Nanobody variants against an Acinetobacter RelE/ParE family toxin

Target, a type II toxin-antitoxin system RelE/ParE family toxin from Acinetobacter: MPQVILTRNALNDLSRLKVFLQTKNPEAAKEAVITIRSHLKELATTPLAHVPDDERPDFRILIIPFGSSGYKAWYRYKTGEDVVIVSIKHQREDAY

Starting nanobody (VHH), numbered sequentially along the chain: DVQLVESGGGLVQAGGSLRLSCAASGFTVGIEVSYWGRQAPGKGREWVSFIKIRTGKIAYASSVKGRFTISRDNAKNTLYLQMNNLKPEDTALYYCAKIYRRSGFDYESWGQGTQVTVSS

Structure prediction before any mutation:
Amino acid sequence: MPQVILTRNALNDLSRLKVFLQTKNPEAAKEAVITIRSHLKELATTPLAHVPDDERPDFRILIIPFGSSGYKAWYRYKTGEDVVIVSIKHQREDAY
Amino acid sequence: DVQLVESGGGLVQAGGSLRLSCAASGFTVGIEVSYWGRQAPGKGREWVSFIKIRTGKIAYASSVKGRFTISRDNAKNTLYLQMNNLKPEDTALYYCAKIYRRSGFDYESWGQGTQVTVSS
Repeated sequence: MPQVILTRNALNDLSRLKVFLQTKNPEAAKEAVITIRSHLKELATTPLAHVPDDERPDFRILIIPFGSSGYKAWYRYKTGEDVVIVSIKHQREDAY
Repeated sequence: DVQLVESGGGLVQAGGSLRLSCAASGFTVGIEVSYWGRQAPGKGREWVSFIKIRTGKIAYASSVKGRFTISRDNAKNTLYLQMNNLKPEDTALYYCAKIYRRSGFDYESWGQGTQVTVSS
């Protein structure tokens, strides 16, 4: 079973997302982190479930619902290797 | 509102063929990706084939390439999967899925699935 490994960039993204939401709604910030980590952990059992990215075929996008919008996580996976989480963004910041 | 309903599954002998259909409704907004996935007994879900709507790009998982063909009928809002030369390892619950954009955000929806059983 592959491990789910967060890169330094992905860990920084998660921290940034928590801090941003914490100034507005501390309970939602806690729930958002739990929701994100739960979806990332699920990739250990379903790493091939998600469609490859168009421009970077080694990468896949995980859509994480939360509230009325949610988050996206970009990850890399090759069969026989670990799942590597490269970045995590709120869908509003992806529009920038 | 969006609904995805699969049909066309069943029991078939190895070497046989089946055609799956996925009827979509409630998609009044931009569909980005339409795809088929499957879940074999005791296994995780895996994508099988997709169409990226804006570019028309089509791809297949290596395990089905050359045997399965994805297509769509835009007039009927229907996605198809033609499955030829079926093998026992193709036995799975087959589901369709769509990634769509609504109000600037991406969403993903899945159907309930249709069972395909391939006997040896």

Every binding outcome here is a prediction drawn from a modeled interface, with neither structures nor binding measured.

Trial 1. The binding outlook for Lys52Leu, in the binder's CDR2, was predicted to be negative relative to the starting design, which served as the parent. Lys52 had lain against target Asp54 and formed a salt bridge with it. Leucine cannot pair with a carboxylate, which probably explained the loss, although the variant could not be placed reliably on the target.

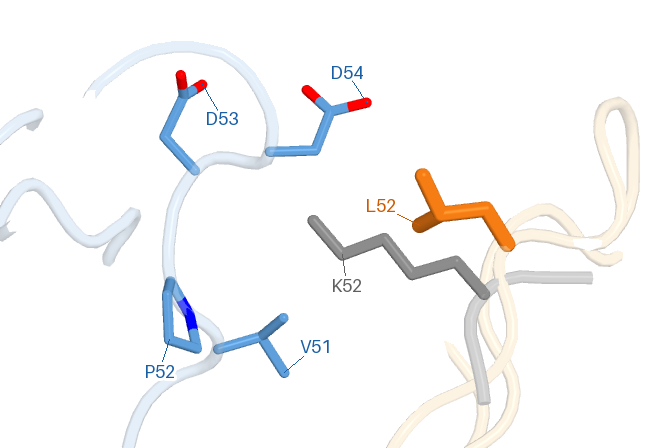
Lys52Leu near target Val51, Pro52 and Asp54, with the old side chain in gray, the new one in orange and target residues in blue. The close-ups each come from a single predicted structure, whose polar contacts are dashed; the text goes by what most predictions agree on, which may be fewer bonds.

Trial 2. After Phe50Ile/Phe105Lys/Glu108Asn, the binder was predicted to hold the target more loosely than the parent did. In the parent, CDR2 Phe50 rested on target Val51 and Pro52, CDR3 Phe105 met target Ser69, Gln91 and Arg92, and CDR3 Glu108 grazed target His50 and Ile63. Removing both rings may have cost contact surface, but the variant's binding mode was uncertain and no single mutation could be blamed.

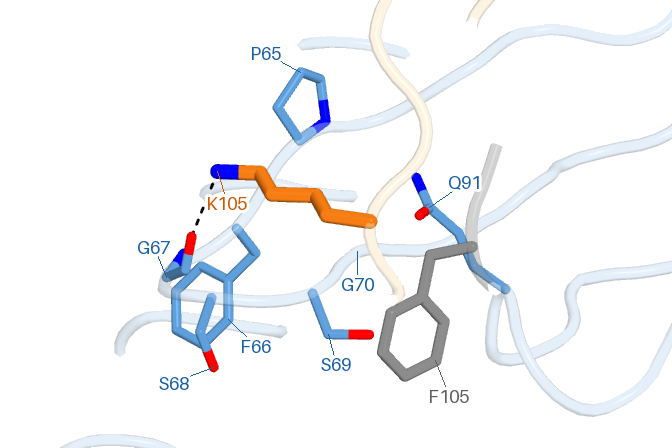
Phe105Lys beside target Pro65 through Gly70 and Gln91.

Trial 3. The computed verdict on Asp106Phe, in CDR3, was reduced binding. Asp106 had formed a salt bridge with target Lys72, while its backbone hydrogen-bonded to target Gln91. The variant gave no dependable structure, so it was only an inference that the bulky ring failed to compensate for the lost charge pair.

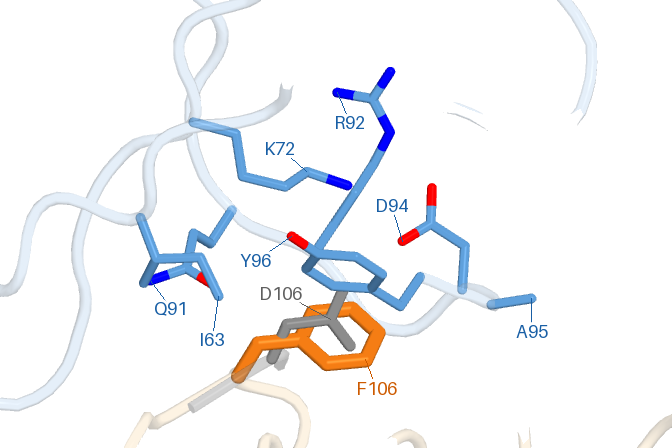
Asp106Phe among target Ile63, Lys72, Gln91 and Tyr96.

Trial 4. The predicted grip of the Asp106Ala variant on the target loosened sharply. Again the complex could not be modeled with confidence. Alanine cannot form the salt bridge to target Lys72, and its methyl group presumably offered too little nonpolar contact in exchange. The starting design remained the parent.

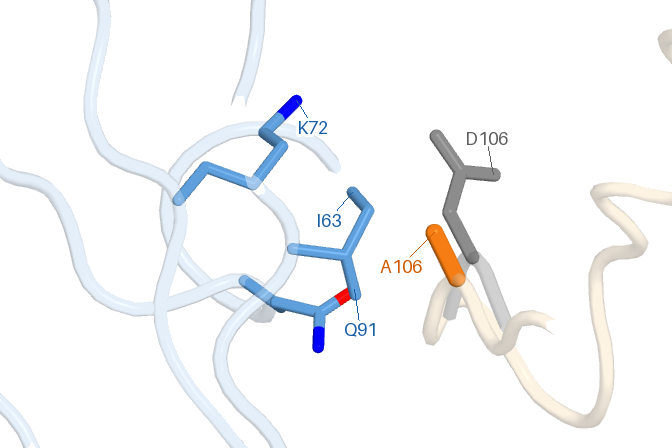
Asp106Ala with target Ile63, Lys72 and Gln91.

Trial 5. Under Lys52Arg, the modeled interface became much stronger. Arginine kept the contact and salt bridge with target Asp54 and added a hydrogen bond to the backbone of target Pro52. Its broad guanidinium group can donate hydrogen bonds in several directions, which probably let it serve both partners at once. This variant became the parent.

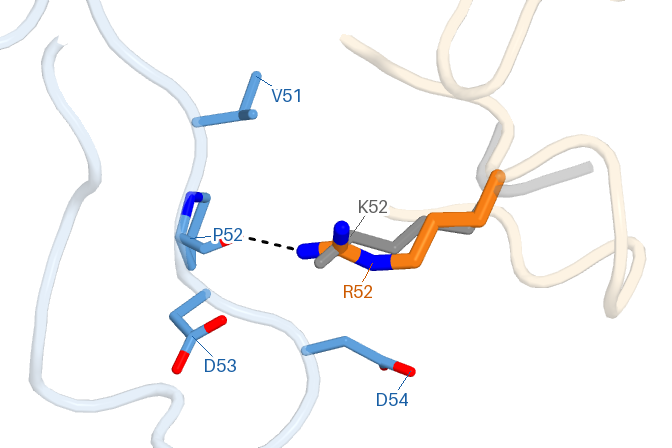
Lys52Arg alongside target Val51 through Asp54.

Trial 6. In summary, Phe105Trp was a large predicted setback. Tryptophan still met target Ser69 and Gln91 and reached His90, but it gave up Arg92. Nearby, binder Tyr107 lost its hydrogen bond to the backbone of target Ser68. The larger indole may have disturbed the way CDR3 sat across these target segments.

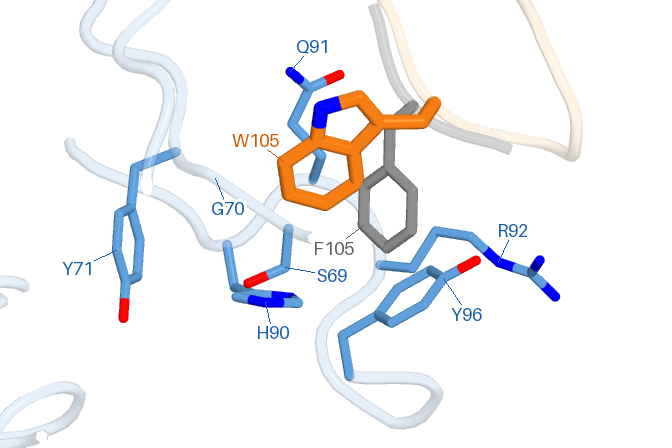
Phe105Trp near target Ser69, His90, Gln91 and Arg92.

Trial 7. The computed binding outlook for Phe50Trp was strongly negative. Phe50 had covered target Val51 and Pro52, a nonpolar patch well suited to a phenyl ring. No trustworthy placement emerged for the variant, so crowding by the larger ring remained a plausible but unconfirmed cause.

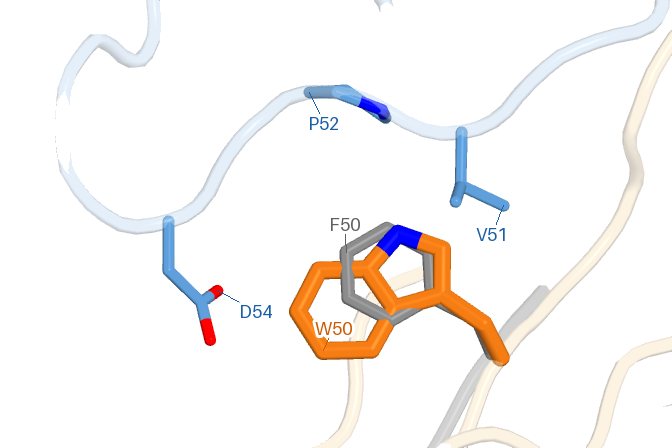
Phe50Trp with target Val51, Pro52 and Asp54.

Trial 8. After Tyr107Arg, in CDR3, the binder was expected to hold the target more tightly than the parent did. Tyrosine had hydrogen-bonded to the backbone of target Ser68. Arginine bonded to the backbones of both Ser68 and Ser69 and also lay against Ser69. A long, flexible donor seemed a good match for the carbonyls of this stretch, and the mutation was carried forward.

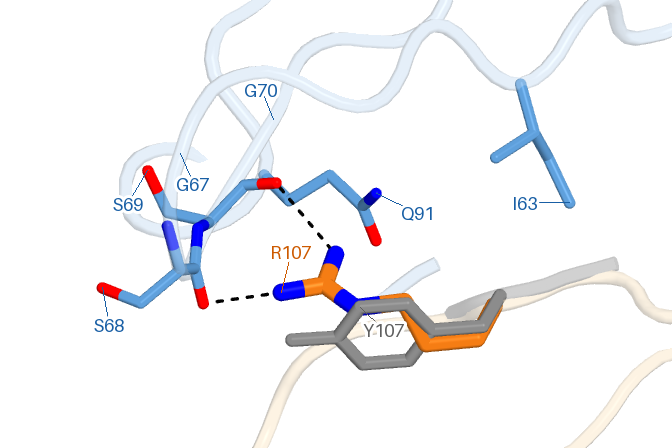
Tyr107Arg beside target Gly67, Ser68, Ser69 and Gly70.

Trial 9. The predicted verdict on Val29Gly/Phe105Tyr/Asp106Leu was improved binding. Position 29, in CDR1, had no lasting target contact before or after. Tyr105 kept the contacts with target Ser69, Gln91 and Arg92 and added Ser68 and His90. Leu106 exchanged the salt bridge to target Lys72 for nonpolar contact with target Ile63, retaining its backbone hydrogen bond to Gln91. Binder Arg107 also shifted its packing from target Ser69 to Pro65. Broader CDR3 packing may have outweighed the lost charge pair, but the mutations were not tested separately. All three passed into the new parent.

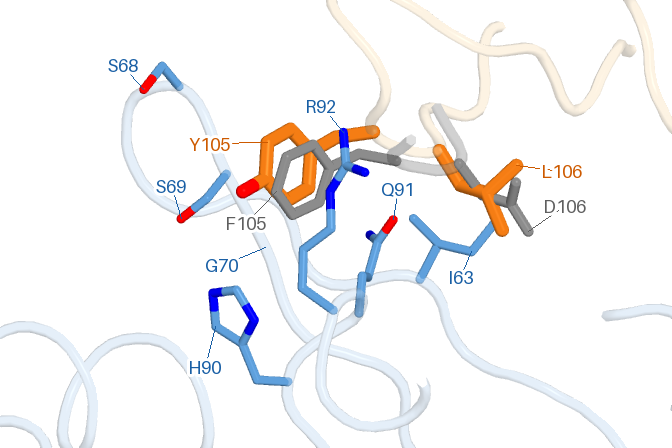
Phe105Tyr/Asp106Leu among target Ile63, Ser68, Ser69 and His90 through Arg92.

Trial 10. The modeled grip of the Ser103Glu/Tyr105Ser/Leu106Ala variant loosened. CDR3 position 103 made no persistent contact as either residue. Ser105 hydrogen-bonded to target Ser69 and the Ser68 backbone but no longer reached His90, Gln91 or Arg92. Ala106 kept its backbone bond to target Gln91 and lost Ile63, while binder Arg101 came close to the like charge of target Lys72. The new hydrogen bonds apparently did not offset these combined costs.

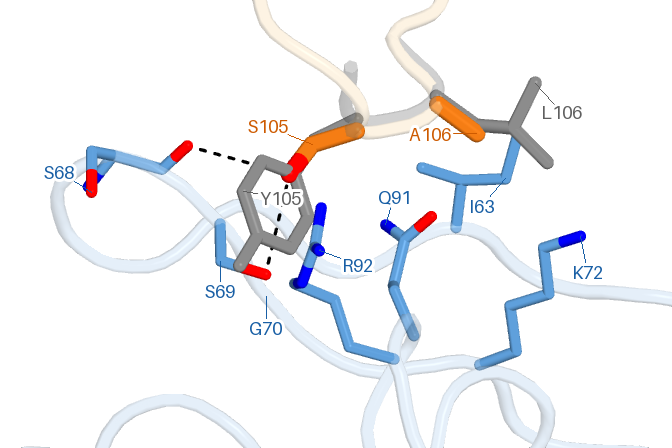
Tyr105Ser/Leu106Ala near target Ile63, Ser68, Ser69, Lys72 and Gln91.

Trial 11. Under Glu108Phe, the interface was predicted to weaken. Phenylalanine only brushed target His50 and Ile63, as glutamate had, and binder Tyr35 gained a hydrogen bond to the backbone of target Ala49. These contacts did not explain the decline.

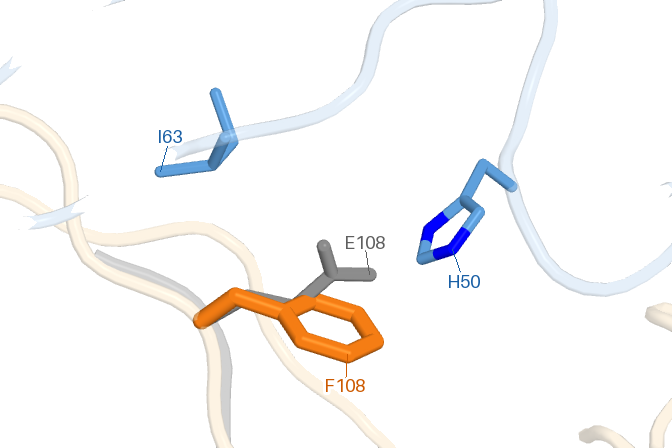
Glu108Phe with target His50 and Ile63.

Trial 12. Overall, Ile31Val/Val33Ile/Arg52Lys was a predicted setback. In CDR1, position 31 remained without a stable target contact and Ile33 just grazed target Val51. Lys52 preserved the salt bridge with target Asp54 but lost the hydrogen bond to the Pro52 backbone. That reversion was the likeliest cause, since trial 5 had isolated the advantage of arginine over lysine.

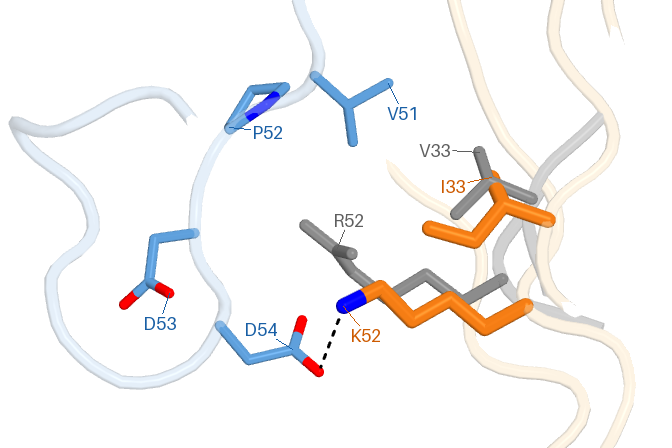
Val33Ile/Arg52Lys alongside target Val51 through Asp54.

Trial 13. The predicted binding outlook for Glu108Asp was neutral. The shorter acid settled against target Ile63, whereas glutamate had only skimmed His50 and Ile63. The closer contact brought no evident benefit, and the parent was kept.

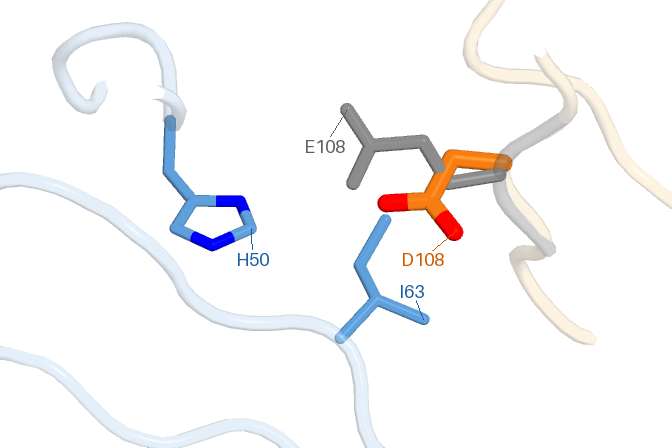
Glu108Asp beside target His50 and Ile63.

Trial 14. After Tyr35Ile/Ile99Val/Glu108Ile, the binder was expected to hold the target about as tightly as the parent did. CDR1 position 35 still met target Val51, CDR3 position 99 still met target Ile63, and Ile108 made only glancing contact with Ile63. Smaller nonpolar side chains seemed adequate at 35 and 99, although opposing effects could have canceled. The parent was unchanged.

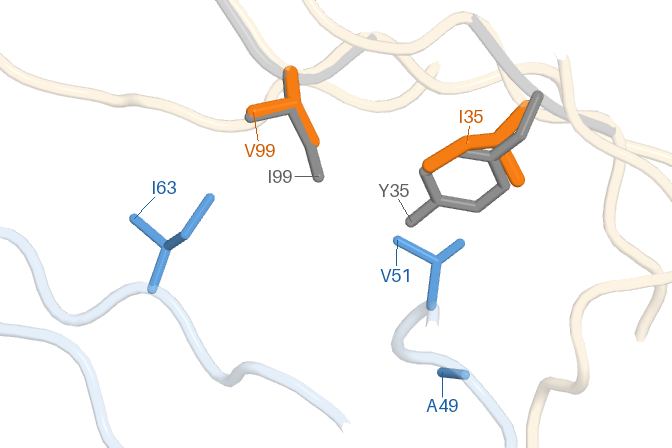
Tyr35Ile/Ile99Val near target Ala49, Val51 and Ile63.

Trial 15. The computed verdict on Leu106Trp was greatly reduced binding. Tryptophan kept the backbone bond to target Gln91 but left Ile63 to lie against target Gln91, Ala95 and Tyr96. Binder Val33 and Ile99 also picked up target Tyr96. However, binder Tyr105 lost target His90 and Gln91, and binder Arg107 lost target Pro65. The indole appeared to gain its new contacts at the expense of the surrounding CDR3 fit.

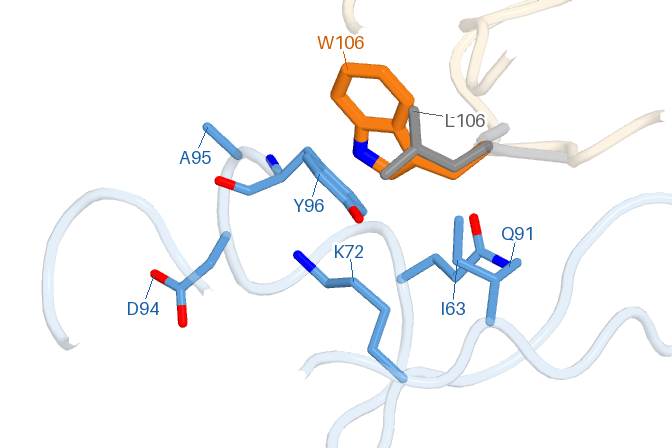
Leu106Trp among target Ile63, Gln91, Ala95 and Tyr96.

Trial 16. The predicted grip of the Arg52Leu variant loosened. Leucine still touched target Asp54 but formed neither the salt bridge nor the hydrogen bond to the target Pro52 backbone. Together with trial 1, this suggested that the position depended on polar interactions that bulk alone could not replace.

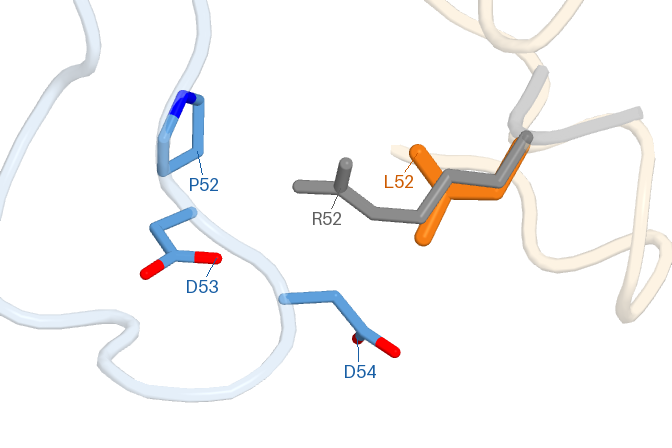
Arg52Leu with target Pro52, Asp53 and Asp54.

The best design overall was the variant from trial 9, carrying Val29Gly/Lys52Arg/Phe105Tyr/Asp106Leu/Tyr107Arg. It was predicted to bind far better than the starting design, and its interface was modeled with confidence.

Final sequence: DVQLVESGGGLVQAGGSLRLSCAASGFTGGIEVSYWGRQAPGKGREWVSFIRIRTGKIAYASSVKGRFTISRDNAKNTLYLQMNNLKPEDTALYYCAKIYRRSGYLRESWGQGTQVTVSS

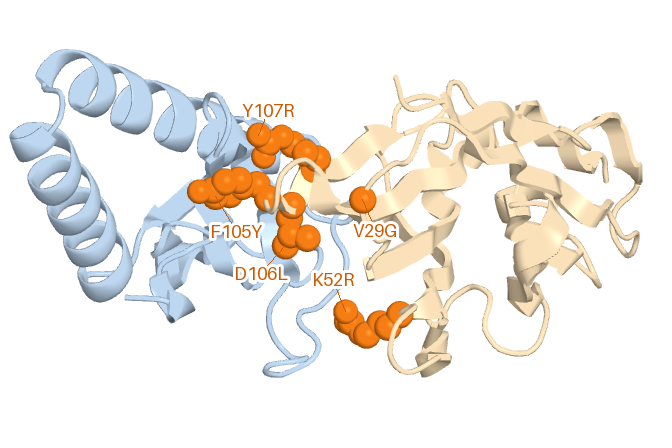
The whole final complex, with the target in pale blue, the binder in pale orange and the side chains that differ from the start as orange spheres.

The predictions favored a binder that engaged two parts of the target. Along the target loop from Leu48 to Asp54, they preferred arginine at binder position 52, bridging Asp54 and the Pro52 backbone, and phenylalanine at 50, covering Val51 and Pro52. Binder Lys57 also paired with target Asp54, while framework Arg45 and Trp47 made backbone hydrogen bonds with target Ala49 and Leu48, respectively; those binder positions were never varied.

In CDR3, the predictions favored arginine at 107, which in the final model touched target Pro65 and bonded to the Gly67 and Ser69 backbones. They also favored a single aromatic ring at 105, spanning target Ser69 and the segment around Gln91, and leucine at 106 against target Ile63, although Tyr105 and Leu106 were only introduced together, along with Gly29. Binder positions 35 and 99 appeared to tolerate smaller nonpolar residues, and no variant at 108 brought a gain.

The changes to avoid, as modeled, were tryptophan at 50, 105 or 106, leucine or a return to lysine at 52, alanine or phenylalanine at 106, and phenylalanine at 108. Combinations that removed the ring at 105 also fared worse.